# Substitutions in a nanobody against a putative restriction endonuclease domain

The target is a putative restriction endonuclease domain-containing protein from Actinomycetes.

Target sequence: MLMLRLLERSLRPPEEFLVAREMTVTLGLRQRPEPDILIVRRSAFTAKTTSFKPEDVHLAVEVVSDESRERDRTTKPIKYSDAGIRHFWRVEQEDALPVVYTFELEPSVRAYVPTGIHRKRLRTSIGFDVDIDLDLEAAAR

Starting nanobody (VHH), numbered sequentially along the chain: QLQLVESGGGLVQAGGSMRLSCAASRNDDLFVVGWHRQAPGKQRELVAKIIGGRIVYADSVKGRFTISRDNTKNTVYLQMNSLKVEDTAVYYCAAILEYEPGLYWGQGTQVTVSS

The predicted pose of the binder on its target:
């Protein structure tokens, strides 16, 4: 909960993109996963939008819980990379501190390649620069 | 760093079988490991991969090829059965480590299926 609020408030993509929560991505007839946070093309979000197409998704983020650990580490990333979603982040906690694992799609093998492990500060590029202080205590204030 | 060395390729008659091996210099961080192939004049394509403990096959090889790994030998195998002439290609081992950036490839091994 607090981690999702931190990320949602701290992500500042260019105007062509939108940060979304509680929205599904339609991968197929029976495949509509719901990433914890999405960055999508702004044009894909209209009054009629109930789910996003994977080609409109720029980033999918999963915040790992004990209950969802294996799905967030294997099942969901495989589905997202198979669908062609360019950027994926997995957020975990170590000793109650956030750790962000970042990944980028490698089209030649259709799988995510790790691009970094981020503690205290998330500095990366996903077609635009991201620089986020991962301080949950500051975010709670 | 990761090094991948393929072996086991060669000439085989259509309908025959062959096993390819990929020796990895490490095995404790492999998140994705798999086989790709490139026929003359064609793009490199996926054959089979193991990703997070799941196995994925290309449609063209399902039921005929089996990927497996032996962690005690740091080796990934591709068992190829019911081989067809169209399986002729250079076969490449590929890997992605869980905690380090990079996509790693072997040098490739030639498989030639004769009619």
């Amino acid at each position: 909960m607090l981690m999702l609020r931190l990320l949602e408030r701290s992500l500042r993509p260019p105007e062509e993109f939108l940060v979304a929560r509680e929205m599904t991505v339609t991968l197929g007839l029976r495949q509509r996963p719901e990433p914890d946070i999405l960055i999508v093309r702004r044009s894909a979000f209209t009054a009629k939008t109930t789910s996003f197409k994977p080609e409109d998704v720029h980033l999918a983020v999963e915040v790992v819980s004990d209950e969802s650990r294996e799905r967030d580490r294997t099942t969901k990333p495989i589905k997202y990379s198979d669908a062609g979603i360019r950027h994926f982040w997995r957020v975990e906690q170590e000793d109650a501190l956030p750790v962000v694992y970042t990944f980028e799609l490698e089209p030649s093998v259709r799988a995510y390649v790790p691009t970094g492990i981020h503690r205290k500060r998330l500095r990366t590029s996903i077609g635009f620069d991201v620089d986020i202080d991962l301080d949950l205590e500051a975010a709670a204030r | 760093q990761l090094q991948l060395v393929e072996s086991g390729g060669g000439l085989v008659q259509a309908g025959g079988s062959m096993r390819l091996s990929c020796a990895a210099s490490r095995n404790d961080d492999l998140f994705v490991v798999g086989w790709h192939r490139q026929a003359p004049g064609k793009q490199r394509e996926l054959v089979a991969k193991i990703i997070g403990g799941r196995i994925v096959y290309a449609d063209s090889v399902k039921g005929r090829f089996t990927i497996s790994r032996d962690n005690t030998k740091n080796t990934v195998y591709l068992q190829m059965n019911s081989l067809k002439v169209e399986d002729t290609a250079v076969y490449y081992c590929a890997a992605i480590l869980e905690y380090e950036p990079g996509l790693y490839w072997g040098q490739g091994t030639q498989v030639t299926v004769s009619s």

Every structure and binding outcome here comes from computation, not from experiment.

## CDR3 and the target's 101–117 stretch

The first mutant is L103H, and its predicted effect on binding is unfavorable. In the starting design, L103 of the binder's CDR3 rests against target E106 and V109. With histidine there, the nanobody has no reliable placement on the target. A polar ring is probably a poor replacement for leucine beside a hydrophobic valine, and L103 stays.

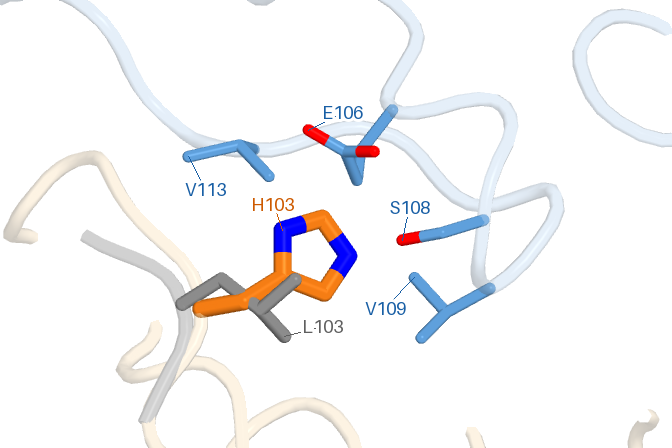
L103H overlaid on the earlier pose, with the old side chain gray, the new one orange, and target E106, S108, V109 and V113 blue. Throughout, dashed lines are the polar contacts of just the one model drawn; the discussion ignores those that don't recur across predictions.

Predicted binding by the L30I+Y99F mutant resembles that of the starting design. Binder position 30, in CDR1, makes no consistent contact with either side chain. In CDR3, Y99 lies against target Y101 and I117, while F99 keeps only Y101. Elsewhere, binder H36 gains a hydrogen bond to the backbone of target S108, and binder I96 reaches target A111. These shifts may offset one another, and neither substitution is kept.

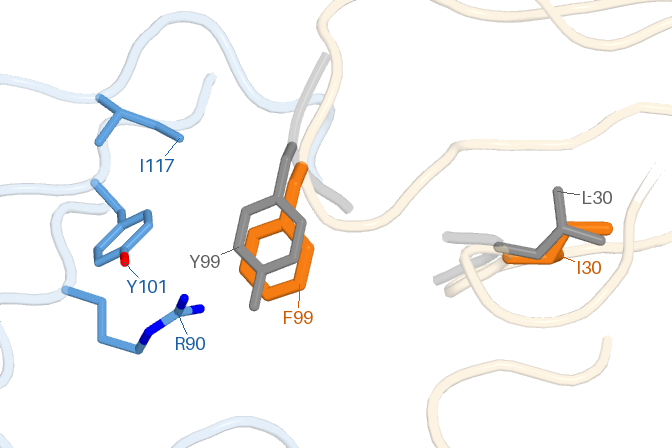
L30I+Y99F, shown with target R90, Y101 and I117.

Y99L leaves predicted affinity about level. Leucine gives up the tyrosine's packing against target Y101 and I117 and only grazes P114, while binder I51 picks up target A111. An aromatic ring at position 99 therefore seems dispensable, at least when a hydrophobic side chain replaces it. The starting design remains the best so far.

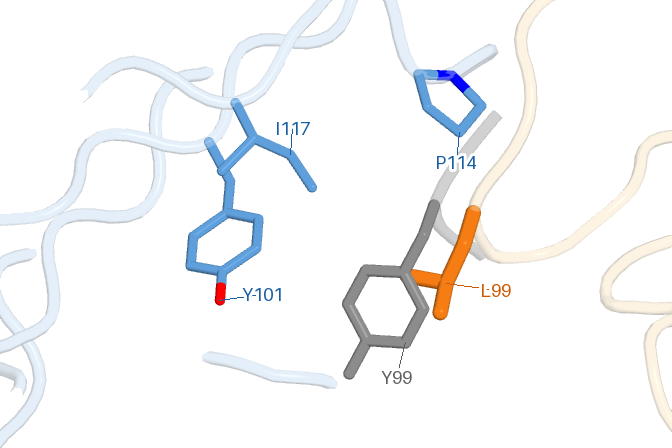
Y99L, shown with target Y101, P114 and I117.

## CDR2, CDR1 and the middle of CDR3

With K49E, interaction with the target is expected to be disfavored. Binder K49, in CDR2, forms a salt bridge with D82 on a target helix and a hydrogen bond to the backbone of target R110. The mutant has no dependable bound structure. Glutamate would bring a negative charge toward D82, and its side chain cannot donate a hydrogen bond, which plausibly explains the loss. K49 stays.

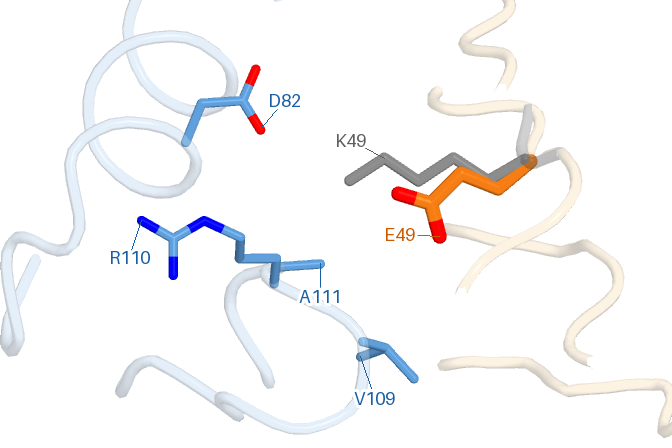
K49E overlaid on the earlier pose, with target D82, V109, R110 and A111.

After Y99R+P101A, the binder is predicted to hold the target more loosely than the best design so far does. Beforehand, binder Y99 sits against target Y101 and I117, and binder P101 skims target P114 and T115. The mutant's contacts are too uncertain to read. Arginine may suit that patch poorly, or losing proline may loosen CDR3, but the pair cannot separate these ideas. Both are dropped.

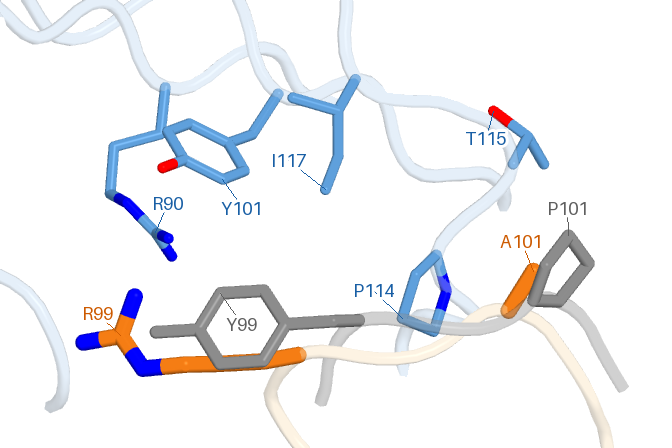
Y99R+P101A, shown with target R90, Y101, P114, T115 and I117.

When it comes to F31Y+E98S, modelled binding gets better. Binder F31, in CDR1, has no lasting contact, whereas Y31 lightly touches target Y112 and the helix residues P77 and I78. In CDR3, position 98 brushes target P114 as either glutamate or serine. Binder H36, in the framework, also gains a hydrogen bond to the backbone of target S108.

The tyrosine's extra reach could help, as could a smaller, uncharged residue at 98, though this mutant alone credits neither. Both substitutions are carried forward.

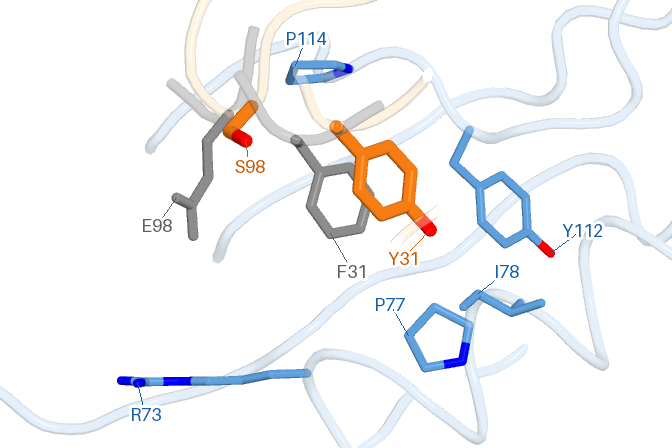
F31Y+E98S, shown with target R73, P77, I78, Y112 and P114.

K49R brings a large loss of predicted affinity. In the best design so far, binder K49 pairs with target D82 and hydrogen-bonds to the backbone of target V109 and R110. Arginine keeps the charge, yet no convincing complex emerges. Positive charge alone is apparently not enough: lysine's compact amine may fit against this backbone where a broad guanidinium group cannot. Lysine is retained.

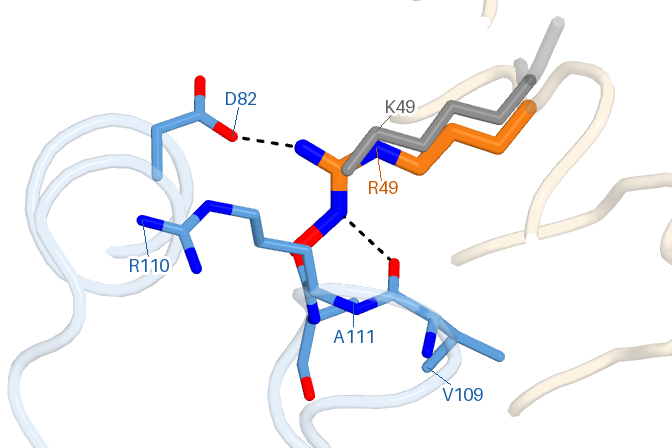
K49R, shown with target D82, V109, R110 and A111.

For Y31H+I96L, the computed effect on binding is strongly unfavorable. Binder Y31 has light contact with target P77, I78 and Y112, and binder I96, in CDR3, presses against target V113. The mutant cannot be positioned with any certainty. Leucine branches farther from the backbone than isoleucine and might spoil a close fit, but the histidine could equally be responsible. Neither is adopted.

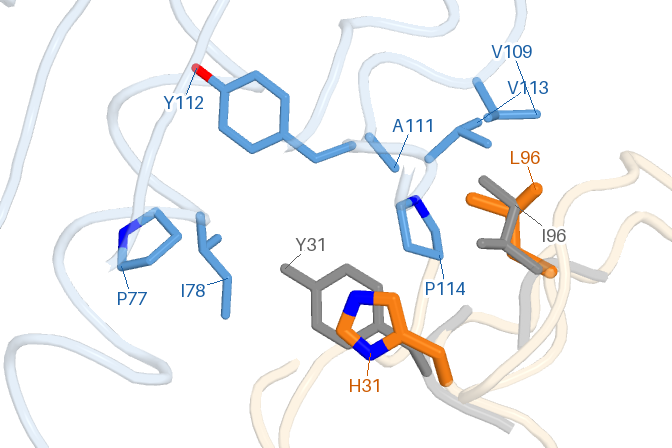
Y31H+I96L, shown with target P77, I78, V109, A111, Y112, V113 and P114.

## Around target V113 and P114

Modelled binding by the P101V mutant is similar to that of the best design so far. Binder P101 only grazes target V113 and P114, while valine settles against T115, G116 and I117. Binder Y31 and I96 gain packing with target I78 and P114, respectively, and the backbone of binder S98 hydrogen-bonds to target R90.

In exchange, binder R54 loses target I78 and binder L103 loses target E106. Contact seems to be redistributed without a net benefit, and proline stays.

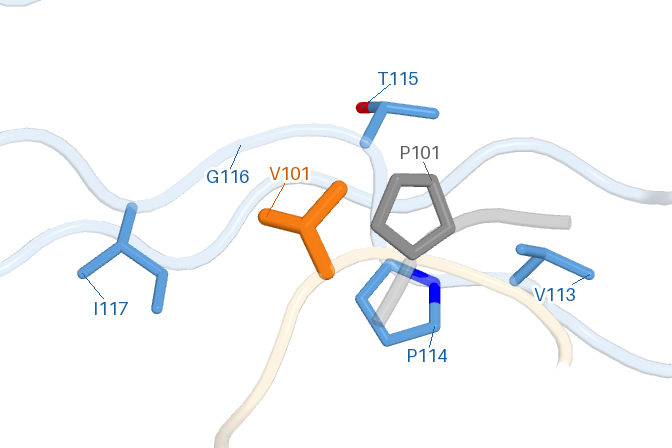
P101V, shown with target V113, P114, T115, G116 and I117.

With G102V, interaction with the target is predicted to be heavily disfavored. Binder G102, in CDR3, makes glancing contact with target V113, and the valine mutant finds no well-defined binding position. There may be no room for a side chain, or the loop may need backbone angles that glycine adopts easily and valine does not. G102 is kept.

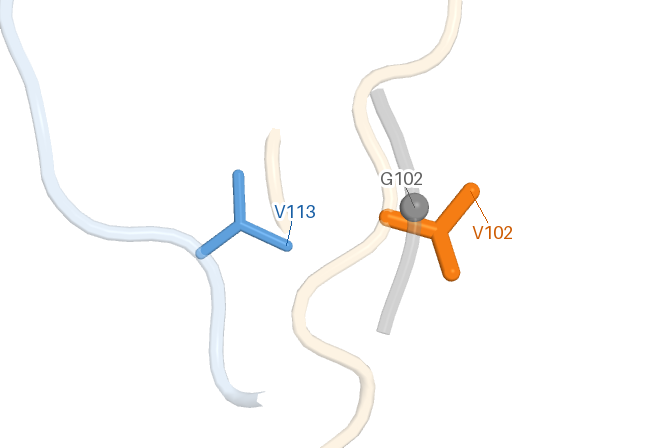
G102V overlaid on the earlier pose, with target V113.

After G52V+Y99R, the binder is expected to hold on far more loosely than the best design so far. In that design, G52 of CDR2 just reaches target I78, and binder Y99 only brushes target P114. The mutant offers no trustworthy contacts to compare. Y99R has now appeared in two unfavorable pairs, which makes it suspect, but valine could also crowd or distort CDR2. Both are discarded.

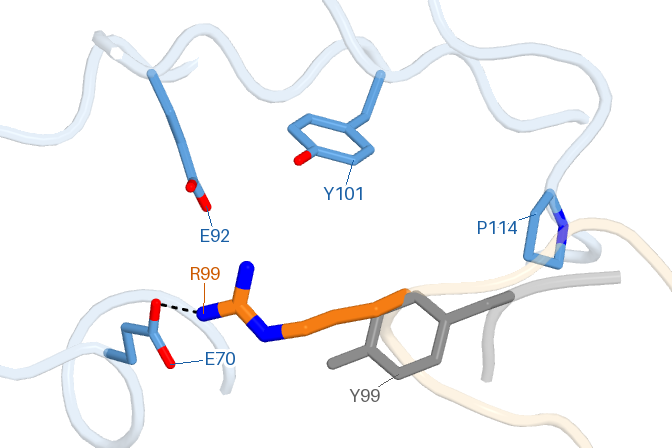
The Y99R substitution, shown with target E70, E92, Y101 and P114.

As for E100T, predicted binding improves. This CDR3 position touches target P114 lightly before and after, and binder W105, in the framework, loses its packing against target V109, so the contacts do not explain the gain. One possibility is that a small neutral residue costs less to bring near the target than a strongly hydrated carboxylate. E100T joins F31Y and E98S in the best design so far.

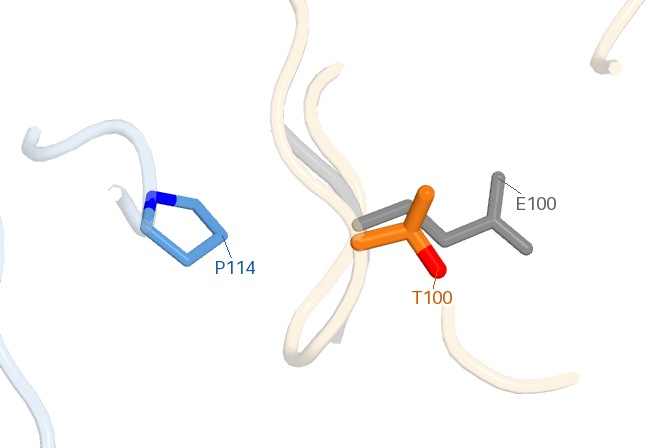
E100T, shown with target P114.

S98E gives a loss of predicted affinity. Binder S98 skims target F103 and P114. Glutamate keeps those light contacts and also approaches target R73 and R90, but forms no salt bridge with either, while binder L103 loses target V109.

This reversal isolates part of the earlier F31Y+E98S pair: serine is preferred to glutamate at 98, at least with T100 present. Nearby arginines apparently do not guarantee that an acid will pay off. S98 stays.

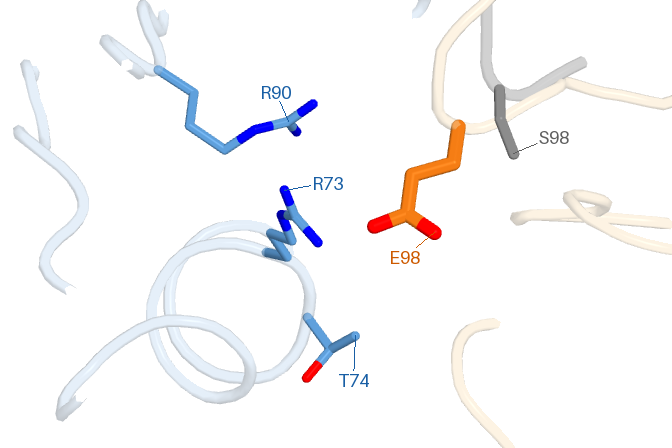
S98E, shown with target R73, T74 and R90.

## Around target D82, V109 and Y101

The predicted effect of K49G+I96M is very unfavorable for binding. At this stage, binder K49 hydrogen-bonds to the backbone of target V109 and R110, without its earlier salt bridge, and binder I96 lies against target V109 and V113. The mutant's placement is unresolved. Glycine removes the donor side chain, and methionine replaces a compact branched group with a flexible one. Either could account for the result, and neither is kept.

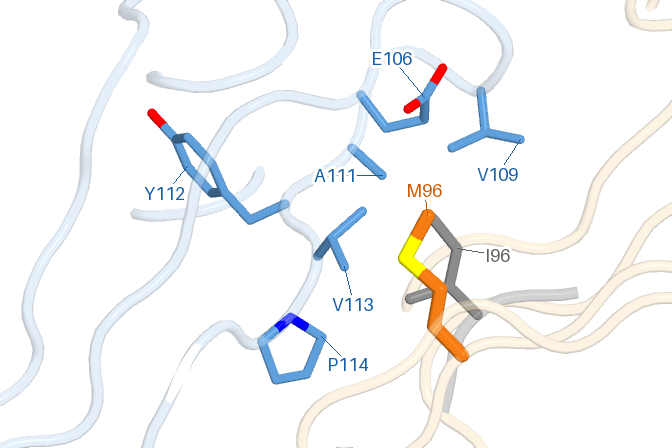
The I96M substitution, shown with target E106, V109, A111, Y112, V113 and P114.

Computed binding by the V56D mutant far surpasses that of the best design so far. Binder V56, in CDR2, has no persistent target contact. The new aspartate sits near target D82, where like charges should repel, and binder R54 stops packing against target I78.

Those changes do not explain the gain. However, the resulting design shows binder R54 in a salt bridge with target D82, so D56 might help orient that arginine. This is only an inference. V56D is carried forward.

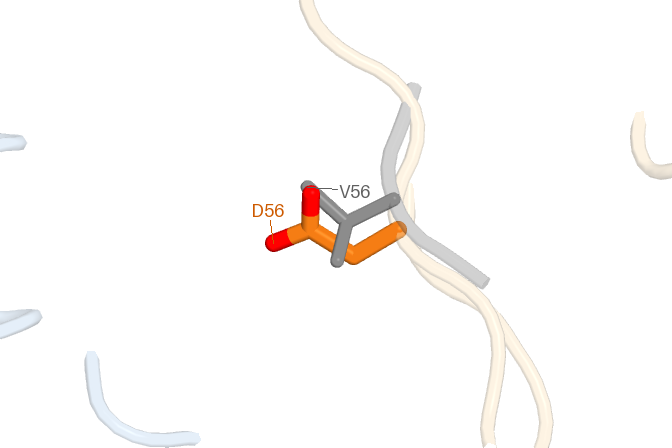
V56D, with no target residue close enough to be drawn.

K49F causes a large drop in predicted affinity. Binder K49 still hydrogen-bonds to the backbone of target V109 and R110, and with phenylalanine no credible bound arrangement appears. A bulky nonpolar ring cannot supply those bonds. Taken with the glutamate and arginine results, this suggests that the site needs a donor of lysine's particular shape and reach. K49 remains.

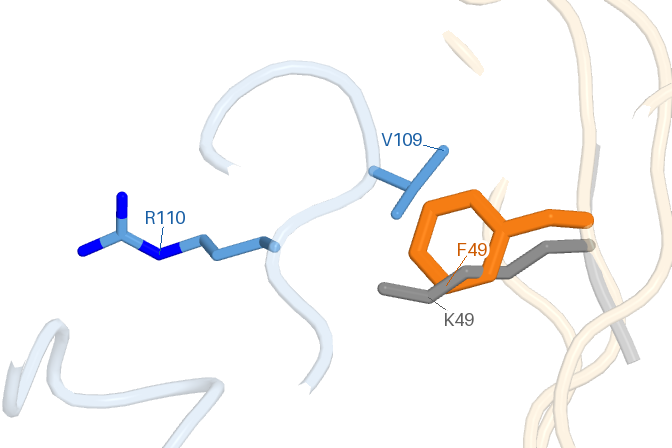
K49F, shown with target V109 and R110.

With V32A, interaction with the target is expected to be strongly disfavored. Binder V32, in CDR1, makes only slight contact with target V109 and A111. Alanine loses that contact, and binder I96 also comes away from target V109. The valine may help support I96, which would explain why trimming such a modest contact costs so much. V32 is retained.

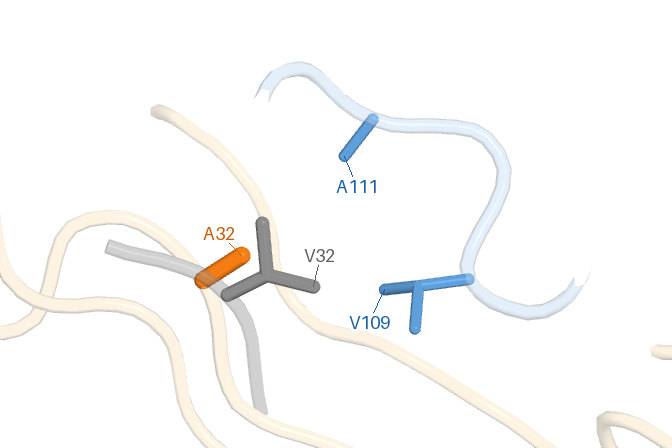
V32A, shown with target V109 and A111.

After Y99F, the binder is predicted to hold the target about as tightly as the best design so far does. Binder Y99 rests on target Y101, and phenylalanine keeps that contact while adding target I117. The hydroxyl seems to contribute little, in line with the earlier L30I+Y99F result. The substitution is not carried forward.

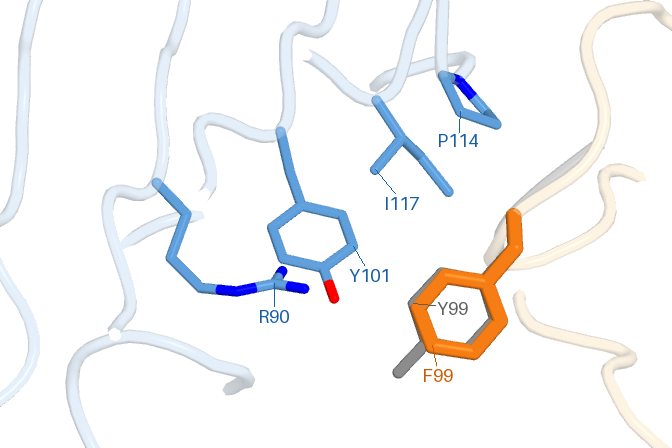
Y99F, shown with target R90, Y101, P114 and I117.

## The whole interface

The best design overall is F31Y+V56D+E98S+E100T. It is predicted to bind far better than the starting nanobody, and its interface is modelled with confidence.

Final sequence: QLQLVESGGGLVQAGGSMRLSCAASRNDDLYVVGWHRQAPGKQRELVAKIIGGRIDYADSVKGRFTISRDNTKNTVYLQMNSLKVEDTAVYYCAAILSYTPGLYWGQGTQVTVSS

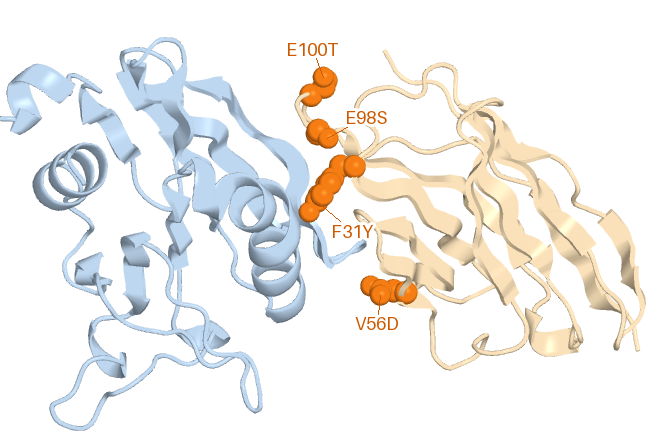
The final complex, with the target pale blue, the binder pale orange, and the side chains changed by F31Y+V56D+E98S+E100T as orange spheres.

The predictions favor a binder that combines backbone hydrogen bonds with hydrophobic packing around the target's S108–V109 loop. Binder H36 bonds to the backbone of target S108, and binder K49 to that of V109 and R110. Lysine at 49 is the clearest preference. Binder I96 and L103 cover target V109 and extend to V113 and E106, respectively, with binder V32 apparently in support. At the target helix, binder I51 meets I78 and binder R54 pairs with D82. Aspartate is strongly favored over valine at binder position 56, for uncertain reasons.

In CDR3, the predictions favor small neutral residues over glutamate at 98 and 100, and glycine at 102. Position 99 accepts tyrosine, phenylalanine or leucine, and 101 accepts proline or valine. Binder Y31 is part of the best design, though its own contribution is untested.

The predictions argue against replacing binder K49, shrinking V32, putting valine at 102 or placing histidine at 103. Arginine at 99 and replacements for I96 also deserve caution, although they appear only alongside other substitutions.